Scientist: A phenylalanine sits on a helix of our target, ribonuclease VapC from an Alphaproteobacteria bacterium, at the site where a nanobody is modelled to bind.

The target sequence is: MNGGTVIVIDASVAVKWVLDEEGSEAAFALRAQQLAAPELWFVEAASALWSTASRRQISAPEAEERLKLLRSSPVQSLPILDDLASALRIANELRHPIYNCLYIAAALRLDTEVITADRRFVVACKDHRTFKPRVKLLGA

The starting nanobody is: QVQLQESGGGLVQPGGSLRLSCAASGSTIDVFLMGWYRQPPGKQREWVATIFSVDFIKYADSVKGRFAISRDNAKNTVYLQMNDLKPEDTAVYYCNATFQGLMSWGQGTQVTVSS

Predicted complex (target, then binder):
Amino acid sequence: MNGGTVIVIDASVAVKWVLDEEGSEAAFALRAQQLAAPELWFVEAASALWSTASRRQISAPEAEERLKLLRSSPVQSLPILDDLASALRIANELRHPIYNCLYIAAALRLDTEVITADRRFVVACKDHRTFKPRVKLLGA
Amino acid sequence: QVQLQESGGGLVQPGGSLRLSCAASGSTIDVFLMGWYRQPPGKQREWVATIFSVDFIKYADSVKGRFAISRDNAKNTVYLQMNDLKPEDTAVYYCNATFQGLMSWGQGTQVTVSS
Repeated sequence: MNGGTVIVIDASVAVKWVLDEEGSEAAFALRAQQLAAPELWFVEAASALWSTASRRQISAPEAEERLKLLRSSPVQSLPILDDLASALRIANELRHPIYNCLYIAAALRLDTEVITADRRFVVACKDHRTFKPRVKLLGA
Repeated sequence: QVQLQESGGGLVQPGGSLRLSCAASGSTIDVFLMGWYRQPPGKQREWVATIFSVDFIKYADSVKGRFAISRDNAKNTVYLQMNDLKPEDTAVYYCNATFQGLMSWGQGTQVTVSS
């Protein structure tokens, strides 16, 4: 399995490595691939951990510990600035927030796909000829 | 950078047991997230188990209750105890180590469960 395709993921996938959620097996399977994400992914993962702790599904110290575990993740953080113009064009075309469109922009530049656990992100792309094949639901 | 070498694979009958070892060199493993994956014949590599500490161990559903992952940081080694083996457990088993974006794989060890 050496030298596999680079796959773009988002925070919704990465948090499944450190939380007990549906889809954790599929998320761990992706670690056999070379993984990348716009550097925003780590902030988004921290936000998800904070939200989980705010709902008392884990404690605040546990959220901090889980963030440390994510630092061991095999995700190459990609610079954002080179993709911003492309992300804005994509966001205008999809009428979708630019944050997710950064992931699409990175996937297009790397000639690969985004794997996400966020169904709304997948649905946003479902009717677009260019972007639909680039955004896949985890486990599909 | 850490180098990993698996051992302990072999041929076993259904219901049998094997213990896999993953010896690490070049770095201590105490800060690494360690895991086992397997690749069945003709299939994609699949996740088996992950350990960071005694308080953070995860297993794939197909192996829960039958497999136990452990680590011995003093020996710089990770183990996978496999009990009640089934034909579907036949695969090449790989050890994996990750830390801050660095990822290392062993060369694998073959486990064959035949009836």

How do they meet?

Colleague: That ring is target Phe28, numbering sequentially along each chain rather than by an antibody scheme. The binder surrounds it with framework Tyr37 and Trp47 and with Thr50 and Lys58 of CDR2, while CDR3 runs along target Arg71 to Pro74. All the structures and binding effects we discuss are computed predictions, not measurements.

Scientist: What does F56Y+F99R+M103F do?

Colleague: It is expected to hurt. In CDR2, Tyr56 keeps the old ring's contacts with target Val18 and Leu69 and adds hydrogen bonds to Arg66 and the Val18 backbone. In CDR3, position 99 stays marginal, and 103 leaves target Pro74 for Gln34. New hydrogen bonds don't guarantee a better design, though no single swap can be blamed.

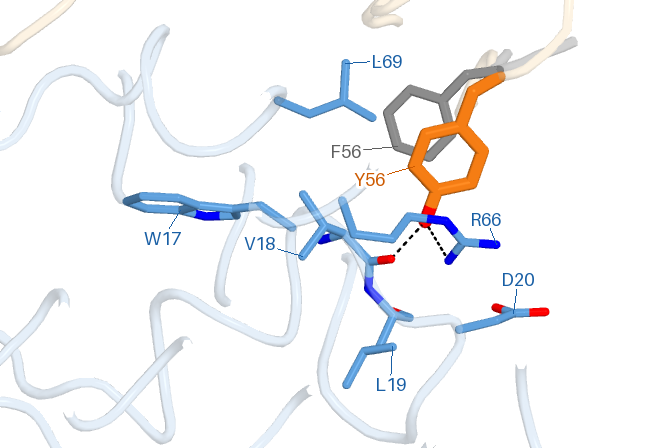
F56Y is shown near target Val18, Arg66 and Leu69, with the old side chain gray, the new one orange and target residues blue. These views use one predicted model apiece and draw its polar contacts as dashes; the description keeps to bonds found in a majority of the models.

Scientist: And F56W+T98Y+F99L?

Colleague: This too is expected to hurt relative to the start. Binder Trp56 keeps target Val18 but trades Leu69 for Arg66. In CDR3, Tyr98 adds target Arg31 to threonine's contact with Pro74, and Leu99 has no lasting partner. The larger rings may fit poorly, but their effects aren't separated.

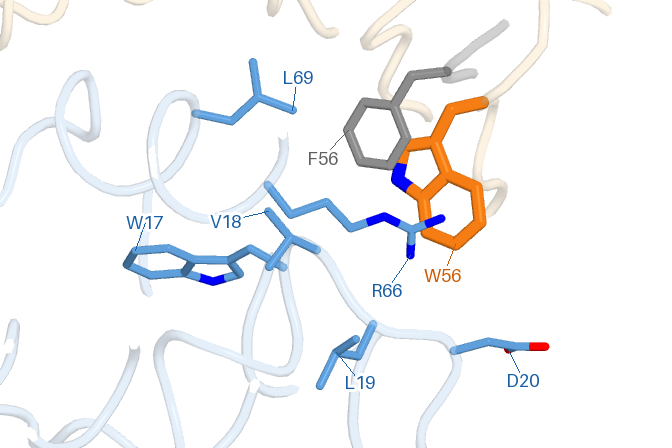
F56W is shown with target Val18, Arg66 and Leu69.

Scientist: What about F99T alone?

Colleague: Little change is expected. Binder Phe99 only grazes target Arg71 and Ser72, and threonine lets go of them, while binder Met103 picks up target Arg31. The ring seems to contribute little.

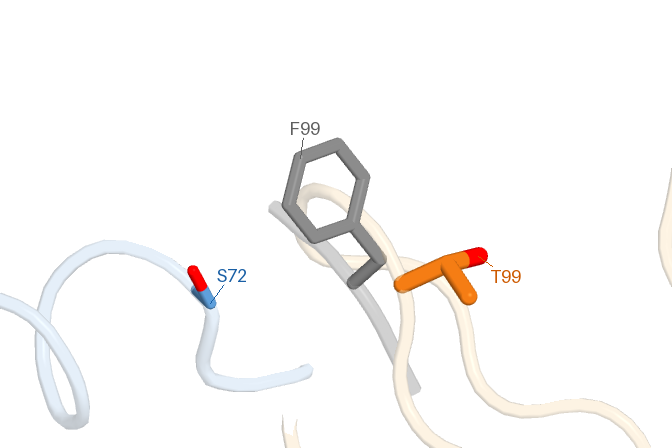
F99T is shown beside target Ser72.

Scientist: How does F52T fare?

Colleague: It is expected to hurt badly. Phe52 in CDR2 rests against target Leu69, and with threonine the binder can't be placed reliably. A short, polar side chain probably cannot cover that hydrophobic surface as the ring does.

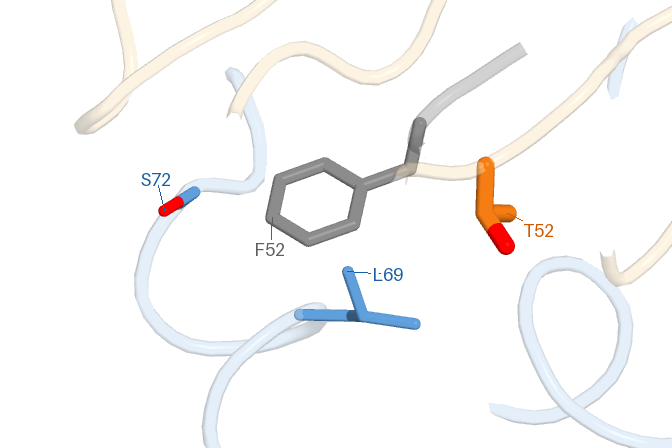
F52T is shown with target Leu69 and Ser72.

Scientist: And F99L by itself?

Colleague: Predicted binding stays about level. Like threonine, leucine gives up the faint contact with target Arg71 and Ser72. This suggests that the trouble in F56W+T98Y+F99L involves the other swaps.

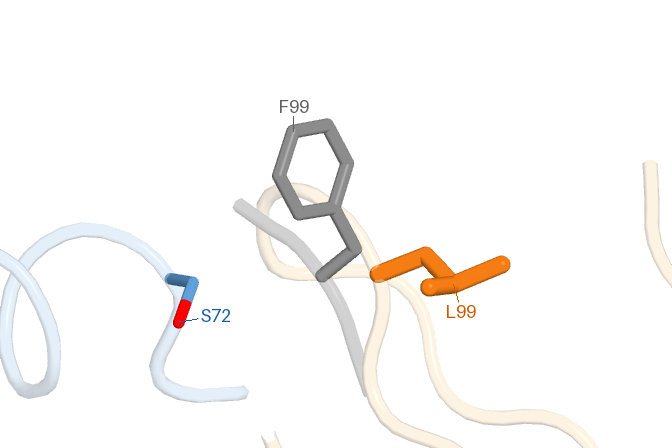
F99L is shown beside target Ser72.

Scientist: What happens with K58N?

Colleague: That is expected to hurt a great deal. Binder Lys58 forms a salt bridge with target Asp20, donates a hydrogen bond to the Leu19 backbone and lies against Phe28. With asparagine, no convincing complex emerges. Lysine's long hydrocarbon stem and positive tip likely suit a ring beside an acid, and asparagine has neither the reach nor the charge.

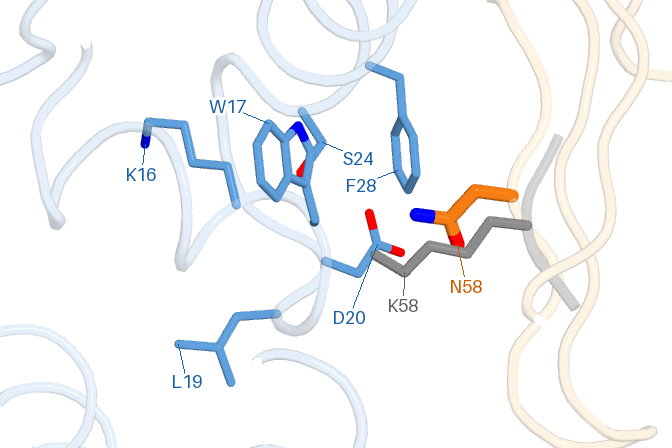
K58N is shown with target Leu19, Asp20 and Phe28.

Scientist: What does T98G do?

Colleague: It is expected to make little difference. Binder Thr98 leans on target Pro74, whereas glycine only skims Pro74 and Ser72. Meanwhile binder Phe52 gains target Trp17, and binder Gln100 adds a backbone hydrogen bond with target Ser73, which may offset the lost packing.

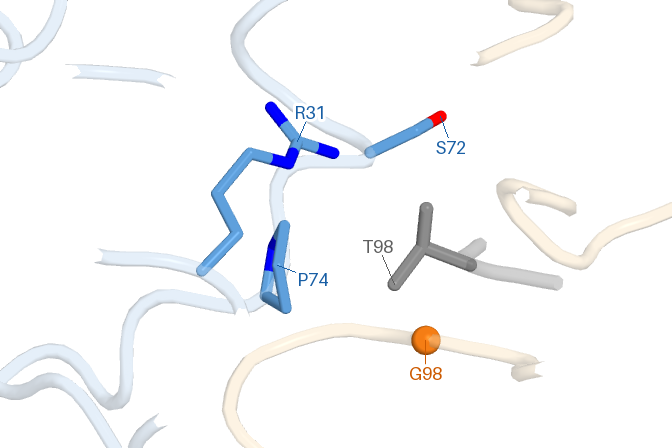
T98G is shown with target Arg31, Ser72 and Pro74.

Scientist: What about V31L+K58Y+Q100E?

Colleague: The combination is expected to hurt. In the start, Val31 of CDR1 brushes target Ser72, and Gln100 of CDR3 bonds backbone to backbone with target Arg71. The new design's placement is too uncertain to describe contacts. Losing the charge of binder Lys58 is a plausible cause, given K58N, but the other swaps may contribute.

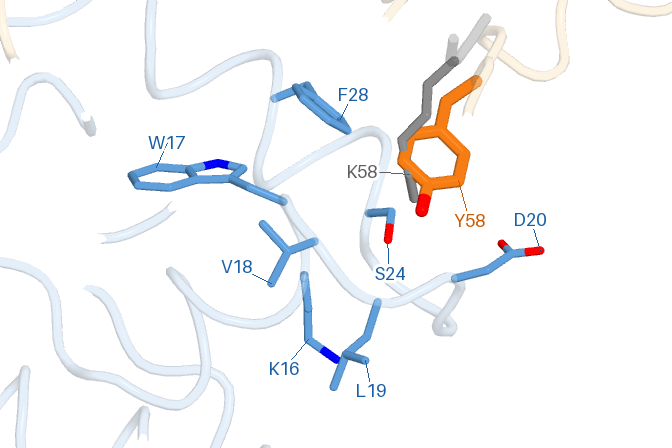
K58Y is shown with target Leu19, Asp20 and Phe28.

Scientist: And F99Y+Q100H+G101S?

Colleague: No real change is expected, so the start remains the running best. On the binder, Tyr99 is as peripheral as phenylalanine, while His100 keeps the backbone bond with target Arg71 and adds packing and another hydrogen bond there. Binder Ser101, however, loses glycine's backbone bond with target Ser73. The gains and the loss may cancel.

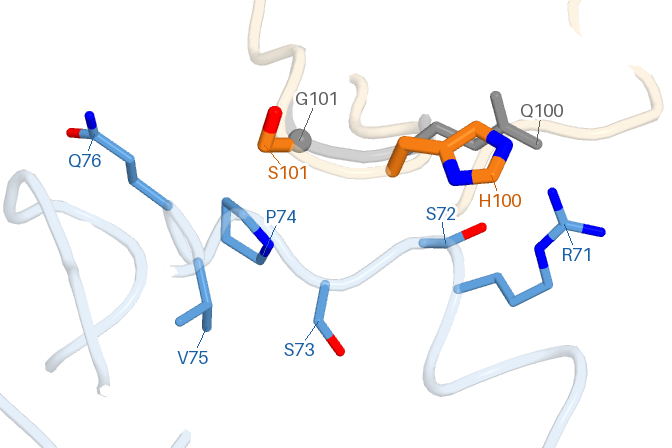
Q100H and G101S are shown along target Arg71 to Gln76.

Scientist: How does F99G compare?

Colleague: It is expected to help, and it becomes the running best. Binder Gly99 makes only glancing contact, with target Leu69 and Ser72 instead of Arg71 and Ser72. But the nanobody settles differently, and its Phe56 leaves target Leu69 and lies against Trp17, Asp20 and Phe28. Since threonine and leucine are neutral here, removing the ring seems insufficient. Glycine's flexibility or tiny size may let the loop rearrange.

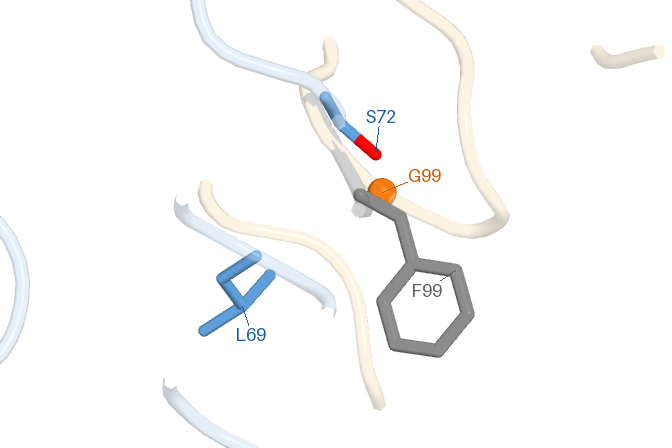
F99G is shown with target Leu69 and Ser72, the old binder laid onto the new pose.

Scientist: With F99G carried forward, what does V54D do?

Colleague: That swap is expected to hurt. Val54 in CDR2 has no regular partner. Aspartate forms a salt bridge with target Arg66 but also comes close to target Glu62. Repulsion between the acids, plus the cost of pulling water off a charge, may outweigh both the bridge and binder Phe52's added contacts with target Trp17 and Val18.

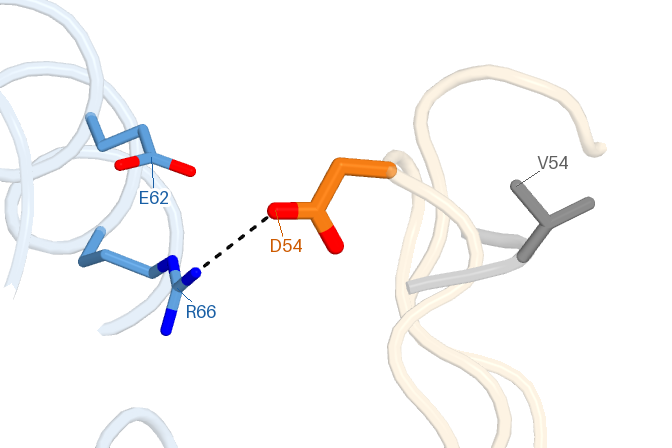
V54D is shown with target Glu62 and Arg66, the old binder laid onto the new pose.

Scientist: And M103Q?

Colleague: Predicted binding is about the same, so methionine stays. Binder Gln103 preserves the packing against target Pro74 and adds a hydrogen bond to the Arg31 backbone. Both side chains are long and flexible, which may be what counts there.

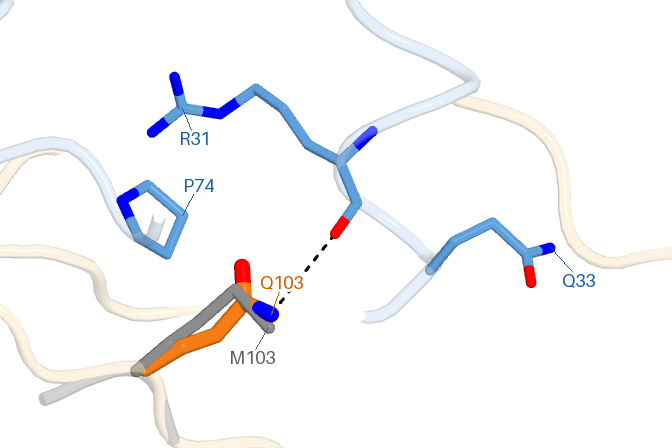
M103Q is shown with target Arg31, Gln33 and Pro74, the old binder laid onto the new pose.

Scientist: What about T98V?

Colleague: It is expected to hurt. In the running best, binder Thr98 hydrogen-bonds to target Arg31 and sits against Ser72. Valine has nearly the same shape and keeps the Ser72 contact, but it has no hydroxyl for the bond. Equal bulk without that polar group probably suits the neighboring arginine poorly.

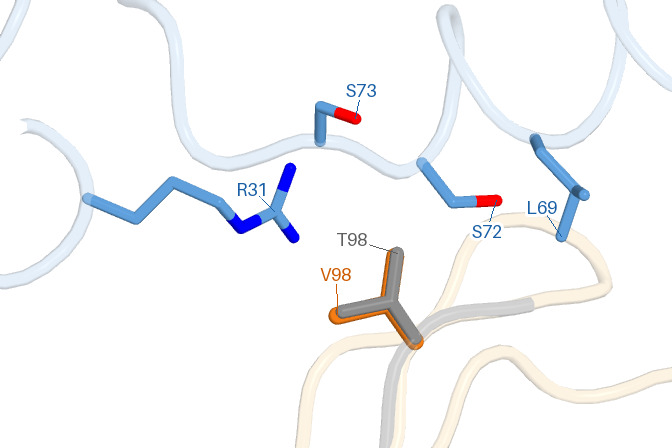
T98V is shown with target Arg31, Leu69 and Ser72.

Scientist: How does T50G+F56S+T98Q fare?

Colleague: This design is expected to hurt severely. It removes binder Thr50 and Phe56, both touching target Phe28, and replaces the threonine bonded to target Arg31. No dependable arrangement is predicted. Stripping so much packing from CDR2 is a likely reason, although the swaps aren't tested separately.

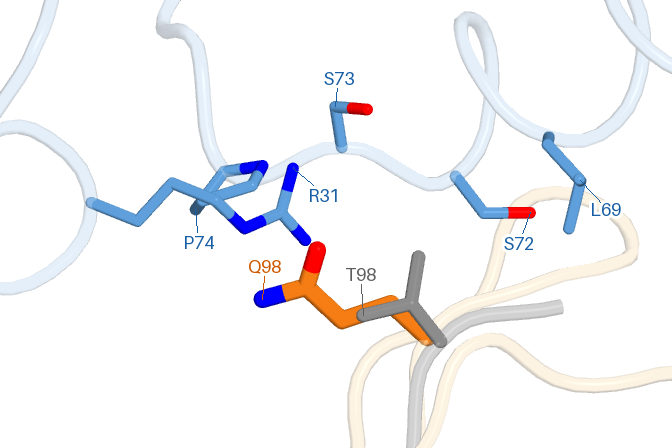
T98Q is shown with target Arg31, Ser72 and Pro74, the variant laid onto the earlier design's pose.

Scientist: And T98A+Q100E+L102S?

Colleague: Together they are expected to help greatly, and all three join F99G in the running best. Binder Ala98 gives up the hydrogen bond to target Arg31. Like the residues they replace, binder Glu100 just brushes target Ser72 and binder Ser102 bonds to it through the backbone. Those local contacts don't explain the gain. Elsewhere, binder Leu33 picks up target Leu69, binder Phe52 reaches target Arg66, and binder Lys58 forms a salt bridge with target Glu25. The altered CDR3 may let the rest fit better, but no one swap earns the credit.

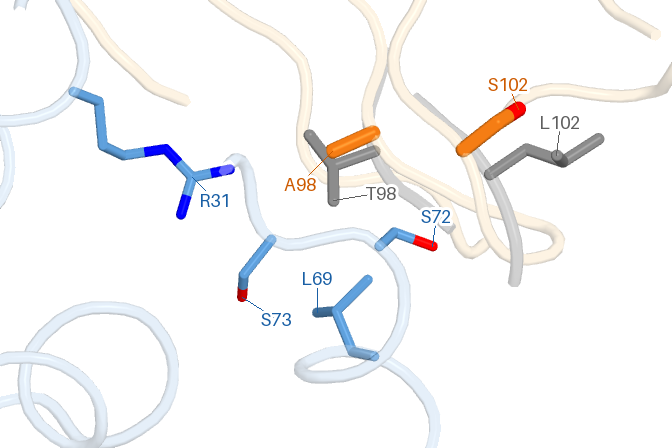
T98A and L102S are shown with target Arg31, Leu69, Ser72 and Ser73.

Scientist: What does F56G+Y59F+G101L do to that design?

Colleague: It is expected to hurt sharply. Binder Phe56 spans target Trp17, Val18, Leu19, Asp20 and Phe28, and glycine holds none of them. Binder Phe59 loses tyrosine's light touch on target Glu25, while binder Leu101 still bonds to target Ser72 and adds packing. The nanobody also moves, and its Leu33 and Tyr37 lose packing on the target's Phe28 helix. The missing ring at 56 is the likeliest cause, though it isn't isolated.

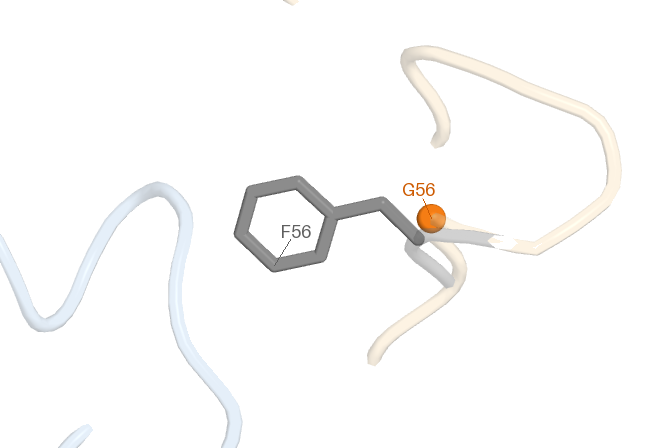
F56G is shown with the old binder laid onto the new pose and no target residue close enough to draw.

Scientist: And L33T?

Colleague: That is expected to help, and it is kept. Leu33 in CDR1 presses against target Phe28 and Leu69, whereas threonine only grazes Arg31, Leu69 and Ser72. The binder repositions: its Tyr37 trades packing on target Arg31 for a hydrogen bond to the Phe28 backbone, its Phe52 trades target Arg66 for Trp17 and Val18, and its Trp47 leaves target Ala29. A smaller side chain may give these rings room to seat better.

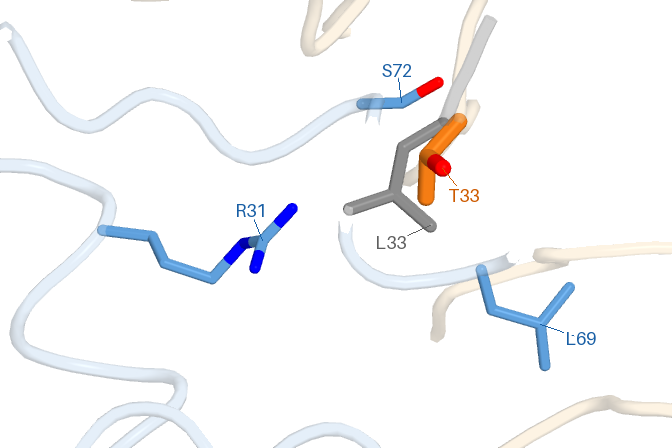
L33T is shown with target Arg31, Leu69 and Ser72, the old binder laid onto the new pose.

Scientist: Which design comes out best overall?

Colleague: The one carrying L33T+T98A+F99G+Q100E+L102S. It is predicted to be far better than the start, with a confidently modelled interface.

Its sequence is: QVQLQESGGGLVQPGGSLRLSCAASGSTIDVFTMGWYRQPPGKQREWVATIFSVDFIKYADSVKGRFAISRDNAKNTVYLQMNDLKPEDTAVYYCNAAGEGSMSWGQGTQVTVSS

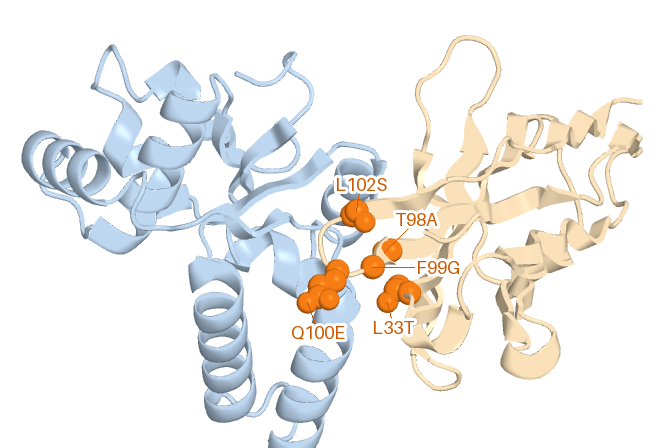
The whole final complex is shown with the target pale blue, the binder pale orange and the side chains that differ from the start as orange spheres.

Scientist: So what does this target want from a binder?

Colleague: The predictions favor aromatic cover for the target's hydrophobic Trp17, Val18, Phe28 and Leu69, supplied by binder Trp47, Phe52 and Phe56 with Thr50 alongside. They also favor a long, positive side chain at binder 58, where lysine crosses target Phe28 and pairs with Asp20. Around that core, binder Tyr37 bonds to the target's Phe28 backbone, binder Gly101 pairs backbones with target Ser73, and binder Met103 and Trp105 cover target Arg31, Ala32 and Pro74.

Elsewhere they favor small residues on the binder: threonine at 33, glycine at 99, and Ala98 and Ser102 as a set with Glu100. They argue against shrinking Phe52, replacing Lys58, putting valine at 98 or placing an acid at 54 near target Glu62. Every design that changes binder Phe56 also fares worse, though always with other swaps. Extra hydrogen bonds are a poor guide here, since the predicted gains seem to come from how the whole binder settles on the target.